Engineer: The target is a DUF4936 domain-containing protein from Burkholderiales.

Target sequence: MSDDFAALTATLPRSLFVYYRVPLAHQAAAREAINEIQQRLHEEHPGLTTRLMQRADTLEGSPEATWMEVYEHPNGVNAACEARLRDLADALPQGLIGARHVETFCPMASGL

Starting nanobody, numbered sequentially along its chain: EVQLVESGGGLVQAGGSLRLSCVASGISIEGRNLAWYRQPPGNERDWVATIMGTLKLYADSVKGRFTVSRDNAKNTLYLQMNSLEPEDTATYYCWDNALKIWGQGTLVTVSS

Predicted complex (target, then binder):
């Protein structure tokens, strides 16, 4: 068996999924803030991909939206990137967005 | 010792303008995440505006009427408040996010 195979299976690349509620009154400001955070992360972490998504099944007239930030990298999102994201998000004003919930996922192993 | 000192509050007629100042001592404000909050009489402190690098964020209730800015040479954060309404009556506070410190506040009263 090649050493490349063993090295690749030792650490699976993980992705971050971050979700929270956003008051509709704050959506424009929140979008600007999250876009800035993601742009800084792109500049600091080459190869990082980011998305900002909204829950598709939110009822019309709801006072809040639910947003999902997605962070992926071919080599996995490393600890430095995750710590930087946390620091940038901690700088957001209280009440701009709801509590951030962070989930980490890795791909399912191929053929298992 | 780091201090933030607000000034520029006072009594103003509805539709009028005021500019608040927050002078920092003991630190340089350049590049720092700074914010304005306000506490209406008998209510909790509410977020008003944040300056985060070059990014400026505003609560929906003040967007288009208030402008946050900084003057690094004077080590001062400003809040320009235009088209003031009676609902803007509050004590206004300057906040440094990294140090978690408040200024002492400056009272703004908007009469009808």
């Amino acid at each position: 068996m090649s050493d490349d195979f063993a090295a690749l299976t030792a650490t699976l690349p993980r992705s971050l999924f971050v979700y929270y509620r956003v008051p509709l009154a704050h959506q424009a400001a929140a979008r600007e803030a999250i876009n800035e955070i993601q742009q800084r992360l792109h500049e600091e972490h080459p190869g990082l991909t980011t998305r900002l998504m909204q829950r598709a099944d939110t009822l019309e007239g709801s006072p809040e939206a639910t947003w999902m930030e997605v962070y992926e990298h071919p080599n996995g999102v490393n600890a430095a990137c995750e710590a930087r994201l946390r620091d940038l998000a901690d700088a957001l004003p209280q009440g701009l967005i709801g509590a951030r919930h962070v989930e980490t996922f890795c791909p399912m192993a191929s053929g298992l | 010792e780091v201090q933030l000192v607000e000034s520029g509050g006072g009594l103003v007629q509805a539709g009028g303008s005021l500019r608040l100042s927050c002078v920092a001592s003991g630190i340089s404000i350049e590049g720092r995440n700074l914010a304005w909050y306000r506490q209406p009489p008998g209510n909790e402190r509410d977020w008003v505006a944040t300056i985060m690098g070059t990014l400026k964020l505003y609560a929906d209730s003040v967007k288009g009427r208030f402008t946050v800015s900084r003057d690094n040479a004077k080590n001062t954060l400003y809040l320009q408040m235009n088209s003031l309404e009676p609902e803007d009556t509050a004590t206004y506070y300057c906040w440094d996010n990294a140090l978690k410190i408040w200024g002492q506040g400056t009272l703004v009263t908007v009469s009808s």

Analyst: Every structure and outcome here comes from a computer model's assessment of the interface, not from measurement.

Engineer: What does Leu57Asn do in the binder's CDR2 loop?

Analyst: The starting design has no reliable placement on the target, so Leu57 has no known partners. The variant is predicted to bind worse. Trading a hydrophobic side chain for a polar amide leaves the placement unresolved, and the start remains the current lead.

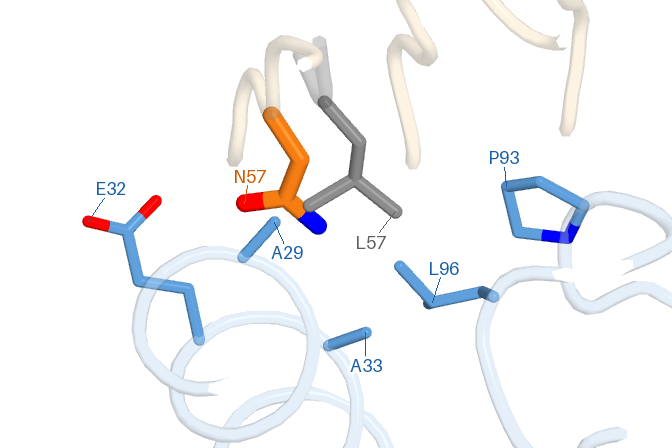
Leu57Asn with target Ala29, Pro93 and Leu96, showing the old side chain in gray, the new one in orange and target residues in blue. The close-ups each come from a single predicted structure, whose polar contacts are dashed; some don't hold up in repeat predictions, and the text doesn't count them.

Engineer: And Gly53Tyr + Leu57Pro, both in CDR2?

Analyst: Neither original residue has contacts to go by. By the model, this pair is less likely to bind, again with no settled position. Losing glycine and adding proline both restrict a backbone, though nothing shows that this is the cause.

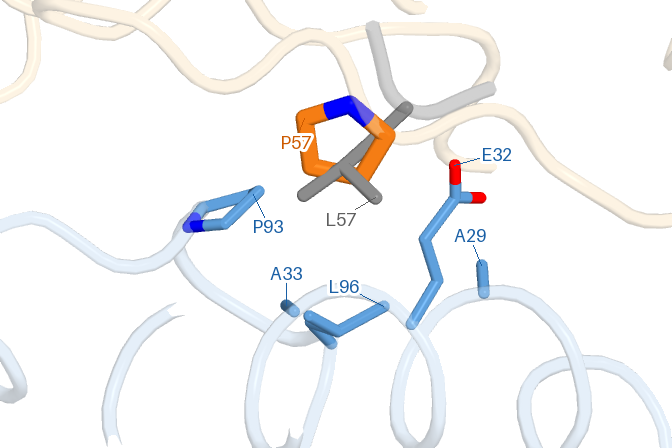
Leu57Pro with target Ala29, Pro93 and Leu96.

Engineer: What about Leu57Phe, which keeps the position hydrophobic?

Analyst: Predicted binding is worse than for the start. Neither the leucine nor the larger aromatic ring can be placed with confidence, so contacts offer no explanation.

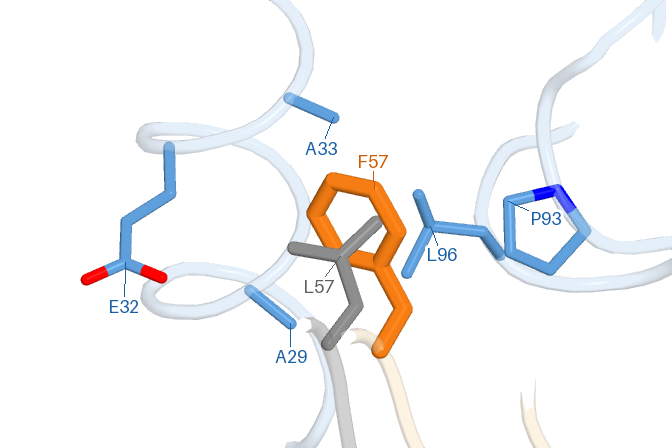
Leu57Phe with target Ala29, Pro93 and Leu96.

Engineer: How does Thr50Phe + Asn97Met fare?

Analyst: It makes two polar residues hydrophobic, one in CDR2 and one in CDR3, both with unknown partners. The model rates it less likely to bind. The complex stays uncertain, and the two effects cannot be separated.

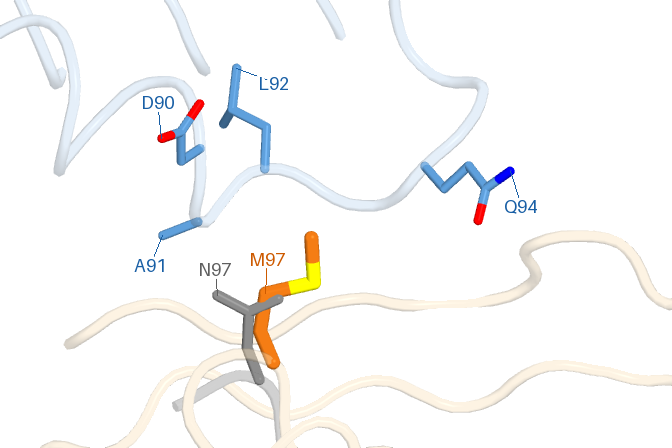
Asn97Met with target Asp90, Ala91 and Leu92.

Engineer: What happens with Gly53Gln alone?

Analyst: A long, neutral, polar side chain replaces a glycine whose surroundings are undefined. Binding is expected to be worse, and no dependable structure emerges to say why.

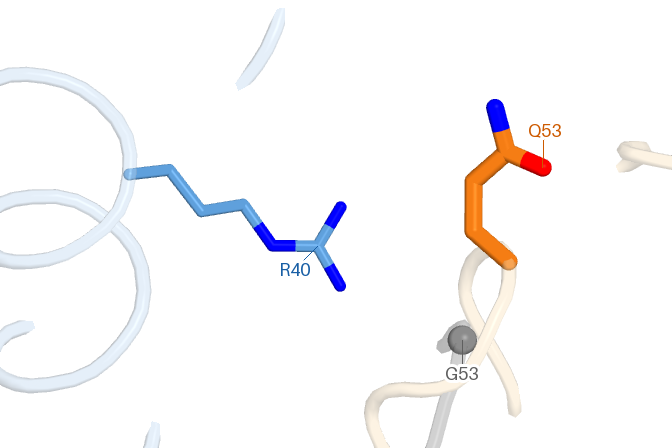
Gly53Gln with target Arg40.

Engineer: And Thr50Ile + Leu55Tyr?

Analyst: These CDR2 residues also lack assignable contacts. The variant is less likely to bind, by the model. Removing a hydroxyl at one site and adding a phenol ring at the other does not settle the binder on the target.

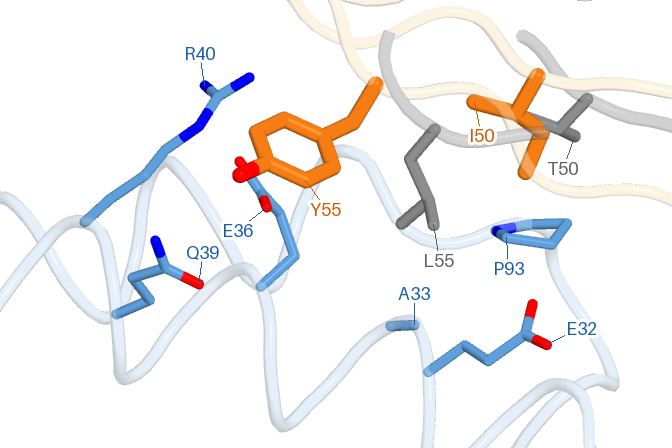
Thr50Ile + Leu55Tyr with target Glu32, Glu36, Arg40 and Pro93.

Engineer: What comes of Leu57Tyr + Asn97Val?

Analyst: This puts an aromatic ring in CDR2 and a branched hydrophobe in CDR3, where the old partners are unknown. It is predicted to bind worse, in a placement too doubtful to interpret.

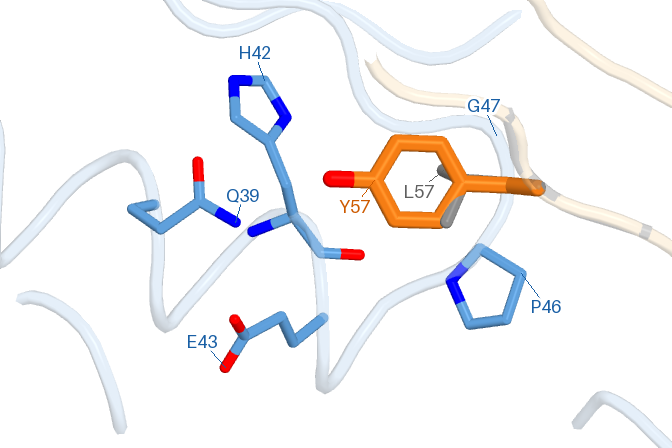
Leu57Tyr with target Gln39, His42 and Glu43, the old binder overlaid on the new pose.

Engineer: How about Asn33Gly + Leu55Tyr?

Analyst: Binder Asn33 lies in CDR1 and, like Leu55, has no established contacts. The model makes binding less likely and still cannot place the nanobody. Leu55Tyr has appeared only in pairs, so its own effect is unknown. The start is still the current lead.

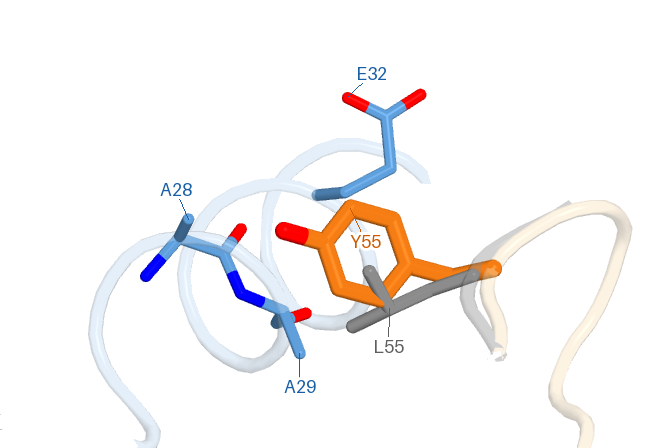
Leu55Tyr with target Ala28, Ala29 and Glu32, the old binder overlaid on the new pose.

Engineer: What does Ile29Leu + Asn33Asp do?

Analyst: Both are in CDR1, with no defined partners beforehand. This variant is predicted to bind better and becomes the current lead. The binder now has a definite position, with its Asp33 forming a salt bridge to target Arg40 and resting against target Ala91. Its Leu29 makes no consistent contact. The charge pairing plausibly helps, but neither replacement is tested alone.

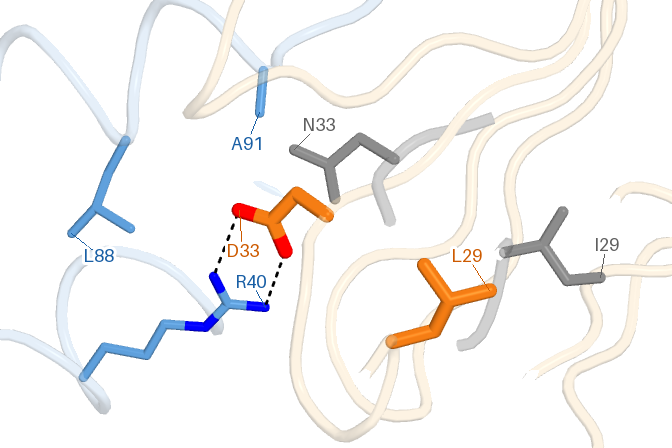
Ile29Leu + Asn33Asp with target Arg40, Leu88 and Ala91.

Engineer: From there, what about Asp33Ile?

Analyst: It replaces the aspartate that meets target Arg40 and Ala91. Predicted binding is worse, so the aspartate stays. The placement becomes uncertain again. Isoleucine cannot form the salt bridge, and its branched bulk may fit too poorly to compensate.

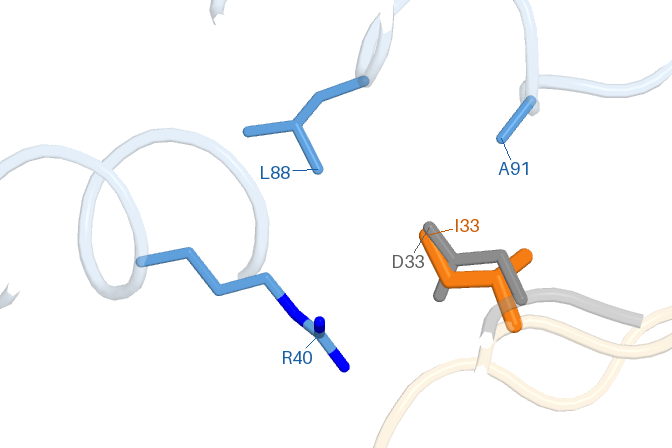
Asp33Ile with target Arg40, Leu88 and Ala91.

Engineer: And Asp33Pro?

Analyst: The same salt bridge to target Arg40 is given up. By the model, this variant is far more likely to bind, and it becomes the current lead, with Leu29 retained.

Binder Pro33 keeps the contact with target Ala91. Elsewhere, the backbone of binder Gly31 gains a hydrogen bond to target Arg40, and binder Met52 now lies against target Arg40 and Leu88. Proline's compact ring restricts the backbone and may hold CDR1 in a shape that lets nearby residues engage. That would explain why isoleucine, though also nonpolar, behaves so differently.

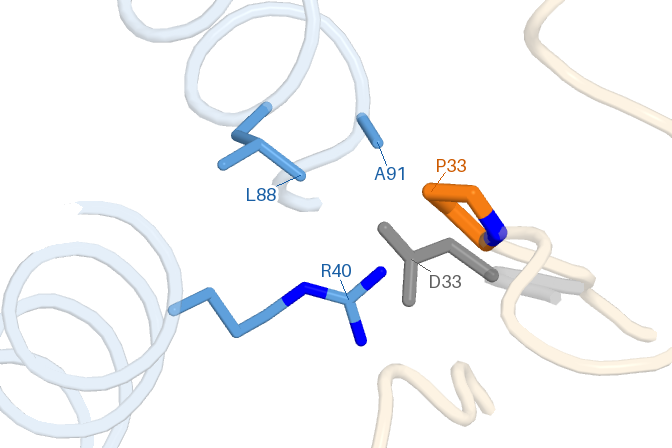
Asp33Pro with target Arg40, Leu88 and Ala91.

Engineer: What happens in CDR3 with Asn97Leu + Lys100Glu?

Analyst: Binder Asn97 hydrogen-bonds to target Asp90 and touches Ala91, while binder Lys100 forms a salt bridge with that same aspartate. The prediction is for much worse binding, with no reliable complex. Leucine's side chain cannot hydrogen-bond, and glutamate would face a like charge. Target Asp90 probably loses both partners, though each replacement's share is unknown.

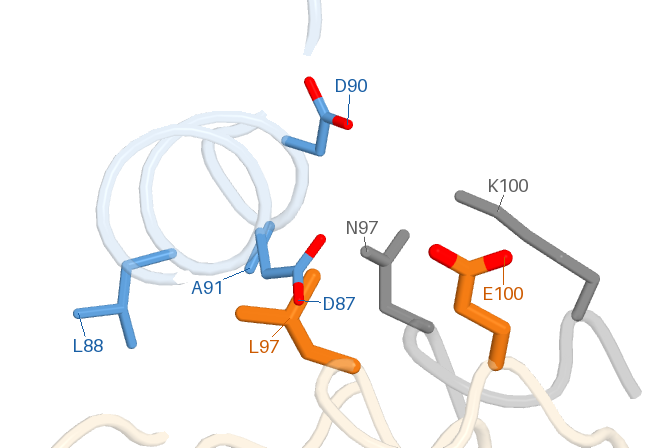
Asn97Leu + Lys100Glu with target Asp87, Asp90 and Ala91.

Engineer: How does Gly31Phe + Thr54His compare?

Analyst: Binder Gly31 bonds through its backbone to target Arg40, and binder Thr54 hydrogen-bonds to target Glu36. The model finds the variant about as likely to bind, so it is not carried forward.

Phe31 leans on target Arg40 and has a backbone hydrogen bond with target Arg84, while His54 has one with Glu36. Binder Pro33 gains contact with target Leu88, but binder Met52 loses Arg40. The gains and losses seem to cancel.

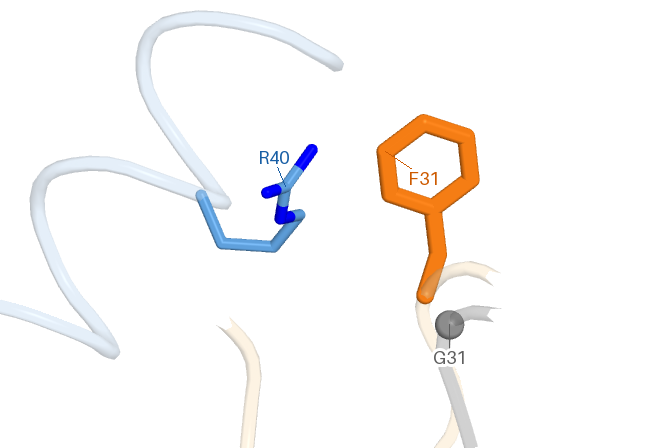
Gly31Phe with target Arg40.

Engineer: What about Gly53Asp?

Analyst: Binder Gly53 only grazes target Glu36 and Arg40. With aspartate, binding is computed to be far less likely, and the placement is no longer trustworthy. A short acidic side chain might be repelled by Glu36 or disturb the turn of the loop.

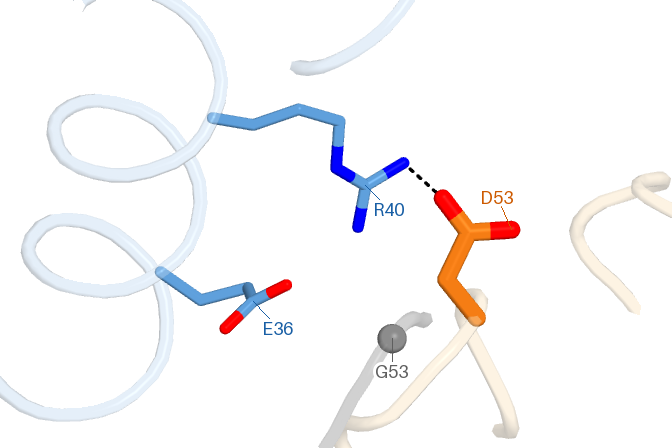
Gly53Asp with target Glu36 and Arg40.

Engineer: And Pro33Ile + Thr54Tyr?

Analyst: The proline sits against target Ala91, and the threonine bonds to target Glu36. This pair is predicted to bind much worse and has no clear position. Isoleucine at 33 has already trailed both aspartate and proline, so it is a likely contributor. The tyrosine's part cannot be isolated.

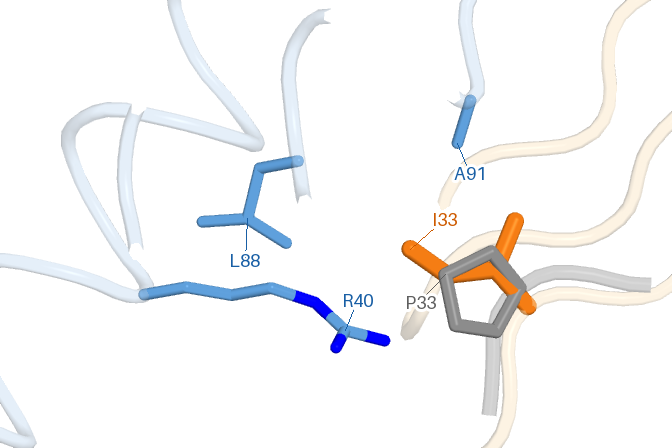
Pro33Ile with target Arg40, Leu88 and Ala91.

Engineer: What does Leu55Phe + Leu57Tyr give?

Analyst: Binder Leu55 lies along the target helix at Glu32, Ala33 and Glu36, and binder Leu57 touches target Ala29 and Pro93. The model considers the variant far less likely to bind. No new contacts can be trusted, but two rigid rings may be too bulky where the leucines fit.

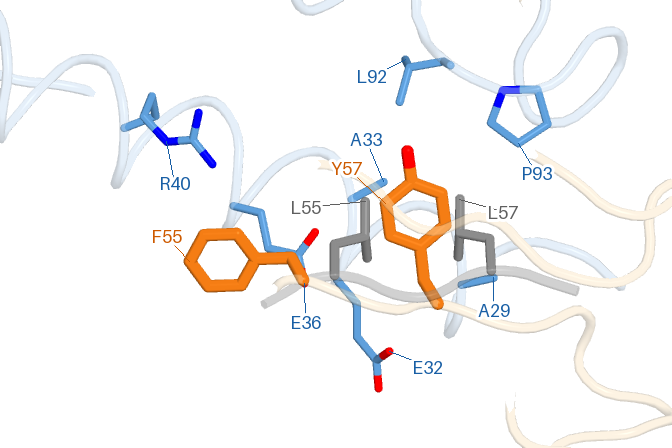
Leu55Phe + Leu57Tyr with target Ala29, Glu32, Ala33, Glu36 and Pro93.

Engineer: How about Gly53Ser?

Analyst: This adds a small, neutral side chain where glycine brushes target Glu36 and Arg40. Predicted binding is far worse, and the binder loses its defined position. Charge repulsion therefore cannot be the whole story here. Perhaps serine and aspartate both cost glycine's backbone freedom without reaching a useful partner.

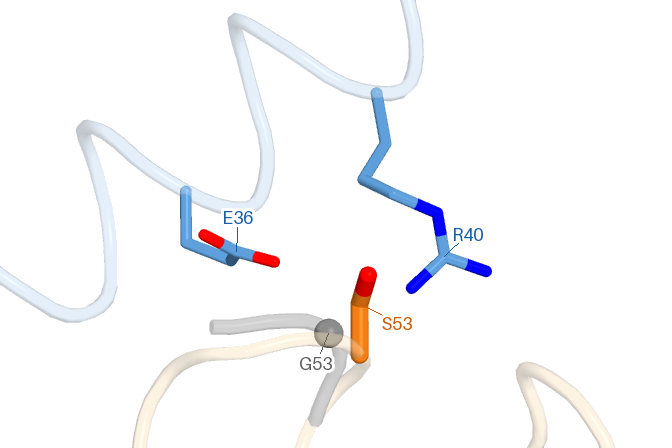
Gly53Ser with target Glu36 and Arg40.

Engineer: And Leu55Thr + Leu57Lys?

Analyst: These replace the leucines that cover the target helix from Ala29 to Glu36, along with target Pro93. Binding becomes much less likely, by the model, with no dependable placement. A smaller polar residue and a charged one probably give up hydrophobic packing. Together with the aromatic pair, this suggests that both shape and nonpolar character matter.

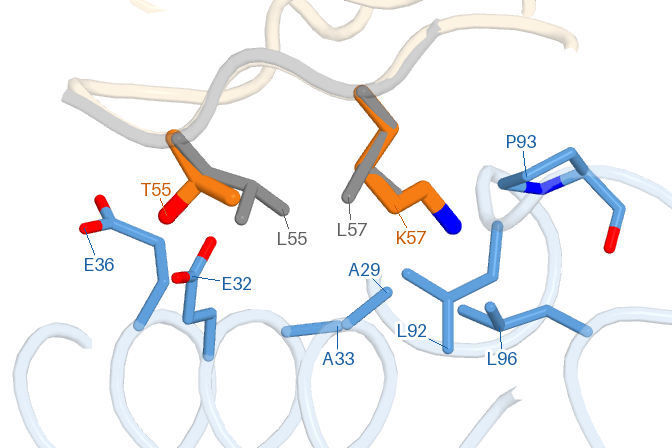
Leu55Thr + Leu57Lys with target Ala29, Ala33, Glu36 and Pro93, the variant overlaid on the earlier design's pose.

Engineer: What happens with Gly53Arg + Tyr58Val?

Analyst: Binder Gly53 has only its glancing contact with target Glu36 and Arg40, and Tyr58, also in CDR2, has no lasting contact. The variant is predicted to bind better and becomes the current lead.

Arg53 forms a salt bridge with target Glu43 and lies against target Arg40, despite their like charges. Binder Arg53, Thr54 and Leu55 all gain backbone hydrogen bonds with target Glu36, and binder Thr50 now meets target Pro93. In exchange, binder Met52 loses its packing against Glu36 and Arg40, and Leu55 its packing against Glu36.

Arginine's reach to an opposite charge may repay the loss of glycine, as the short or neutral side chains tried here could not. Val58 has no steady partner, but it could act indirectly, so the credit belongs to the pair.

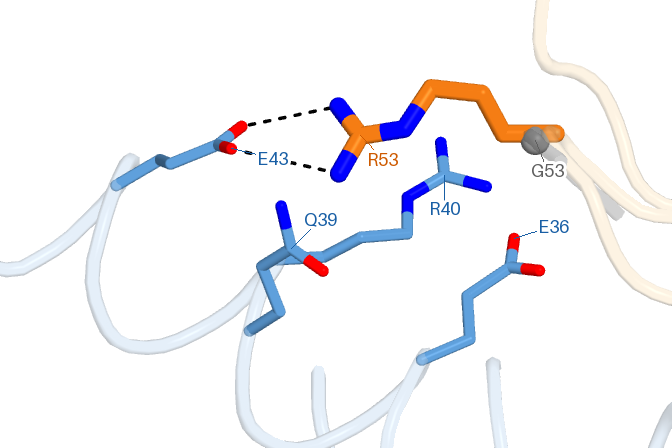
Gly53Arg with target Glu36, Gln39, Arg40 and Glu43.

Engineer: Which design is best overall?

Analyst: That one, which carries Ile29Leu + Asn33Pro + Gly53Arg + Tyr58Val relative to the start. It is predicted to bind far better than the starting nanobody, and its modelled interface is confident.

Final sequence: EVQLVESGGGLVQAGGSLRLSCVASGISLEGRPLAWYRQPPGNERDWVATIMRTLKLVADSVKGRFTVSRDNAKNTLYLQMNSLEPEDTATYYCWDNALKIWGQGTLVTVSS

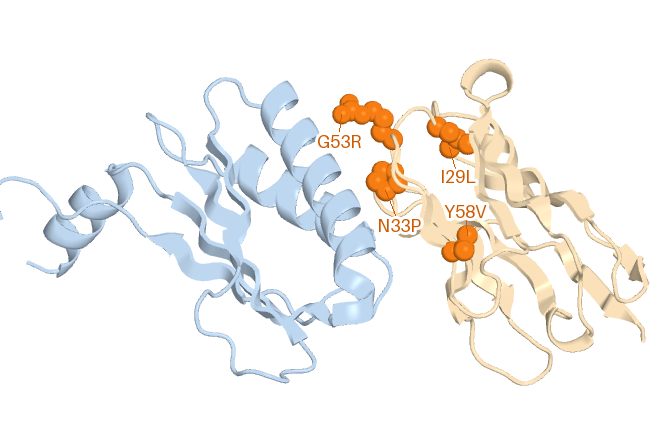
The whole final complex, with the target pale blue, the binder pale orange and the side chains that differ from the start as orange spheres.

Engineer: What does this target want from a binder?

Analyst: The predictions favor a binder that engages two stretches of the target, the helix from Glu32 to Glu43 and the segment from Leu88 to Leu96.

On the helix, they favor CDR2 backbone hydrogen bonds from positions 53 to 55 to target Glu36, with a further bond from Thr54. A long, positive side chain at 53 reaches target Glu43, though it is seen only together with Val58. Binder Leu55 covers target Glu32 and Ala33, and the backbone of binder Gly31 holds target Arg40.

On the other stretch, they favor mostly nonpolar contact. Proline at binder position 33, against target Ala91, is the clearest single gain and outdoes an aspartate that makes a salt bridge. Binder Met52 meets target Leu88. Binder Thr50, Leu57 and framework Trp47 gather around target Pro93, with Leu57 also reaching target Leu96. Target Asp90 is met by a hydrogen-bonding side chain at binder position 97 and a positive one at 100.

The predictions disfavor isoleucine at binder position 33, serine or aspartate at 53, exchanging both leucines at 55 and 57 for aromatic or polar residues, and removing both partners of target Asp90 together.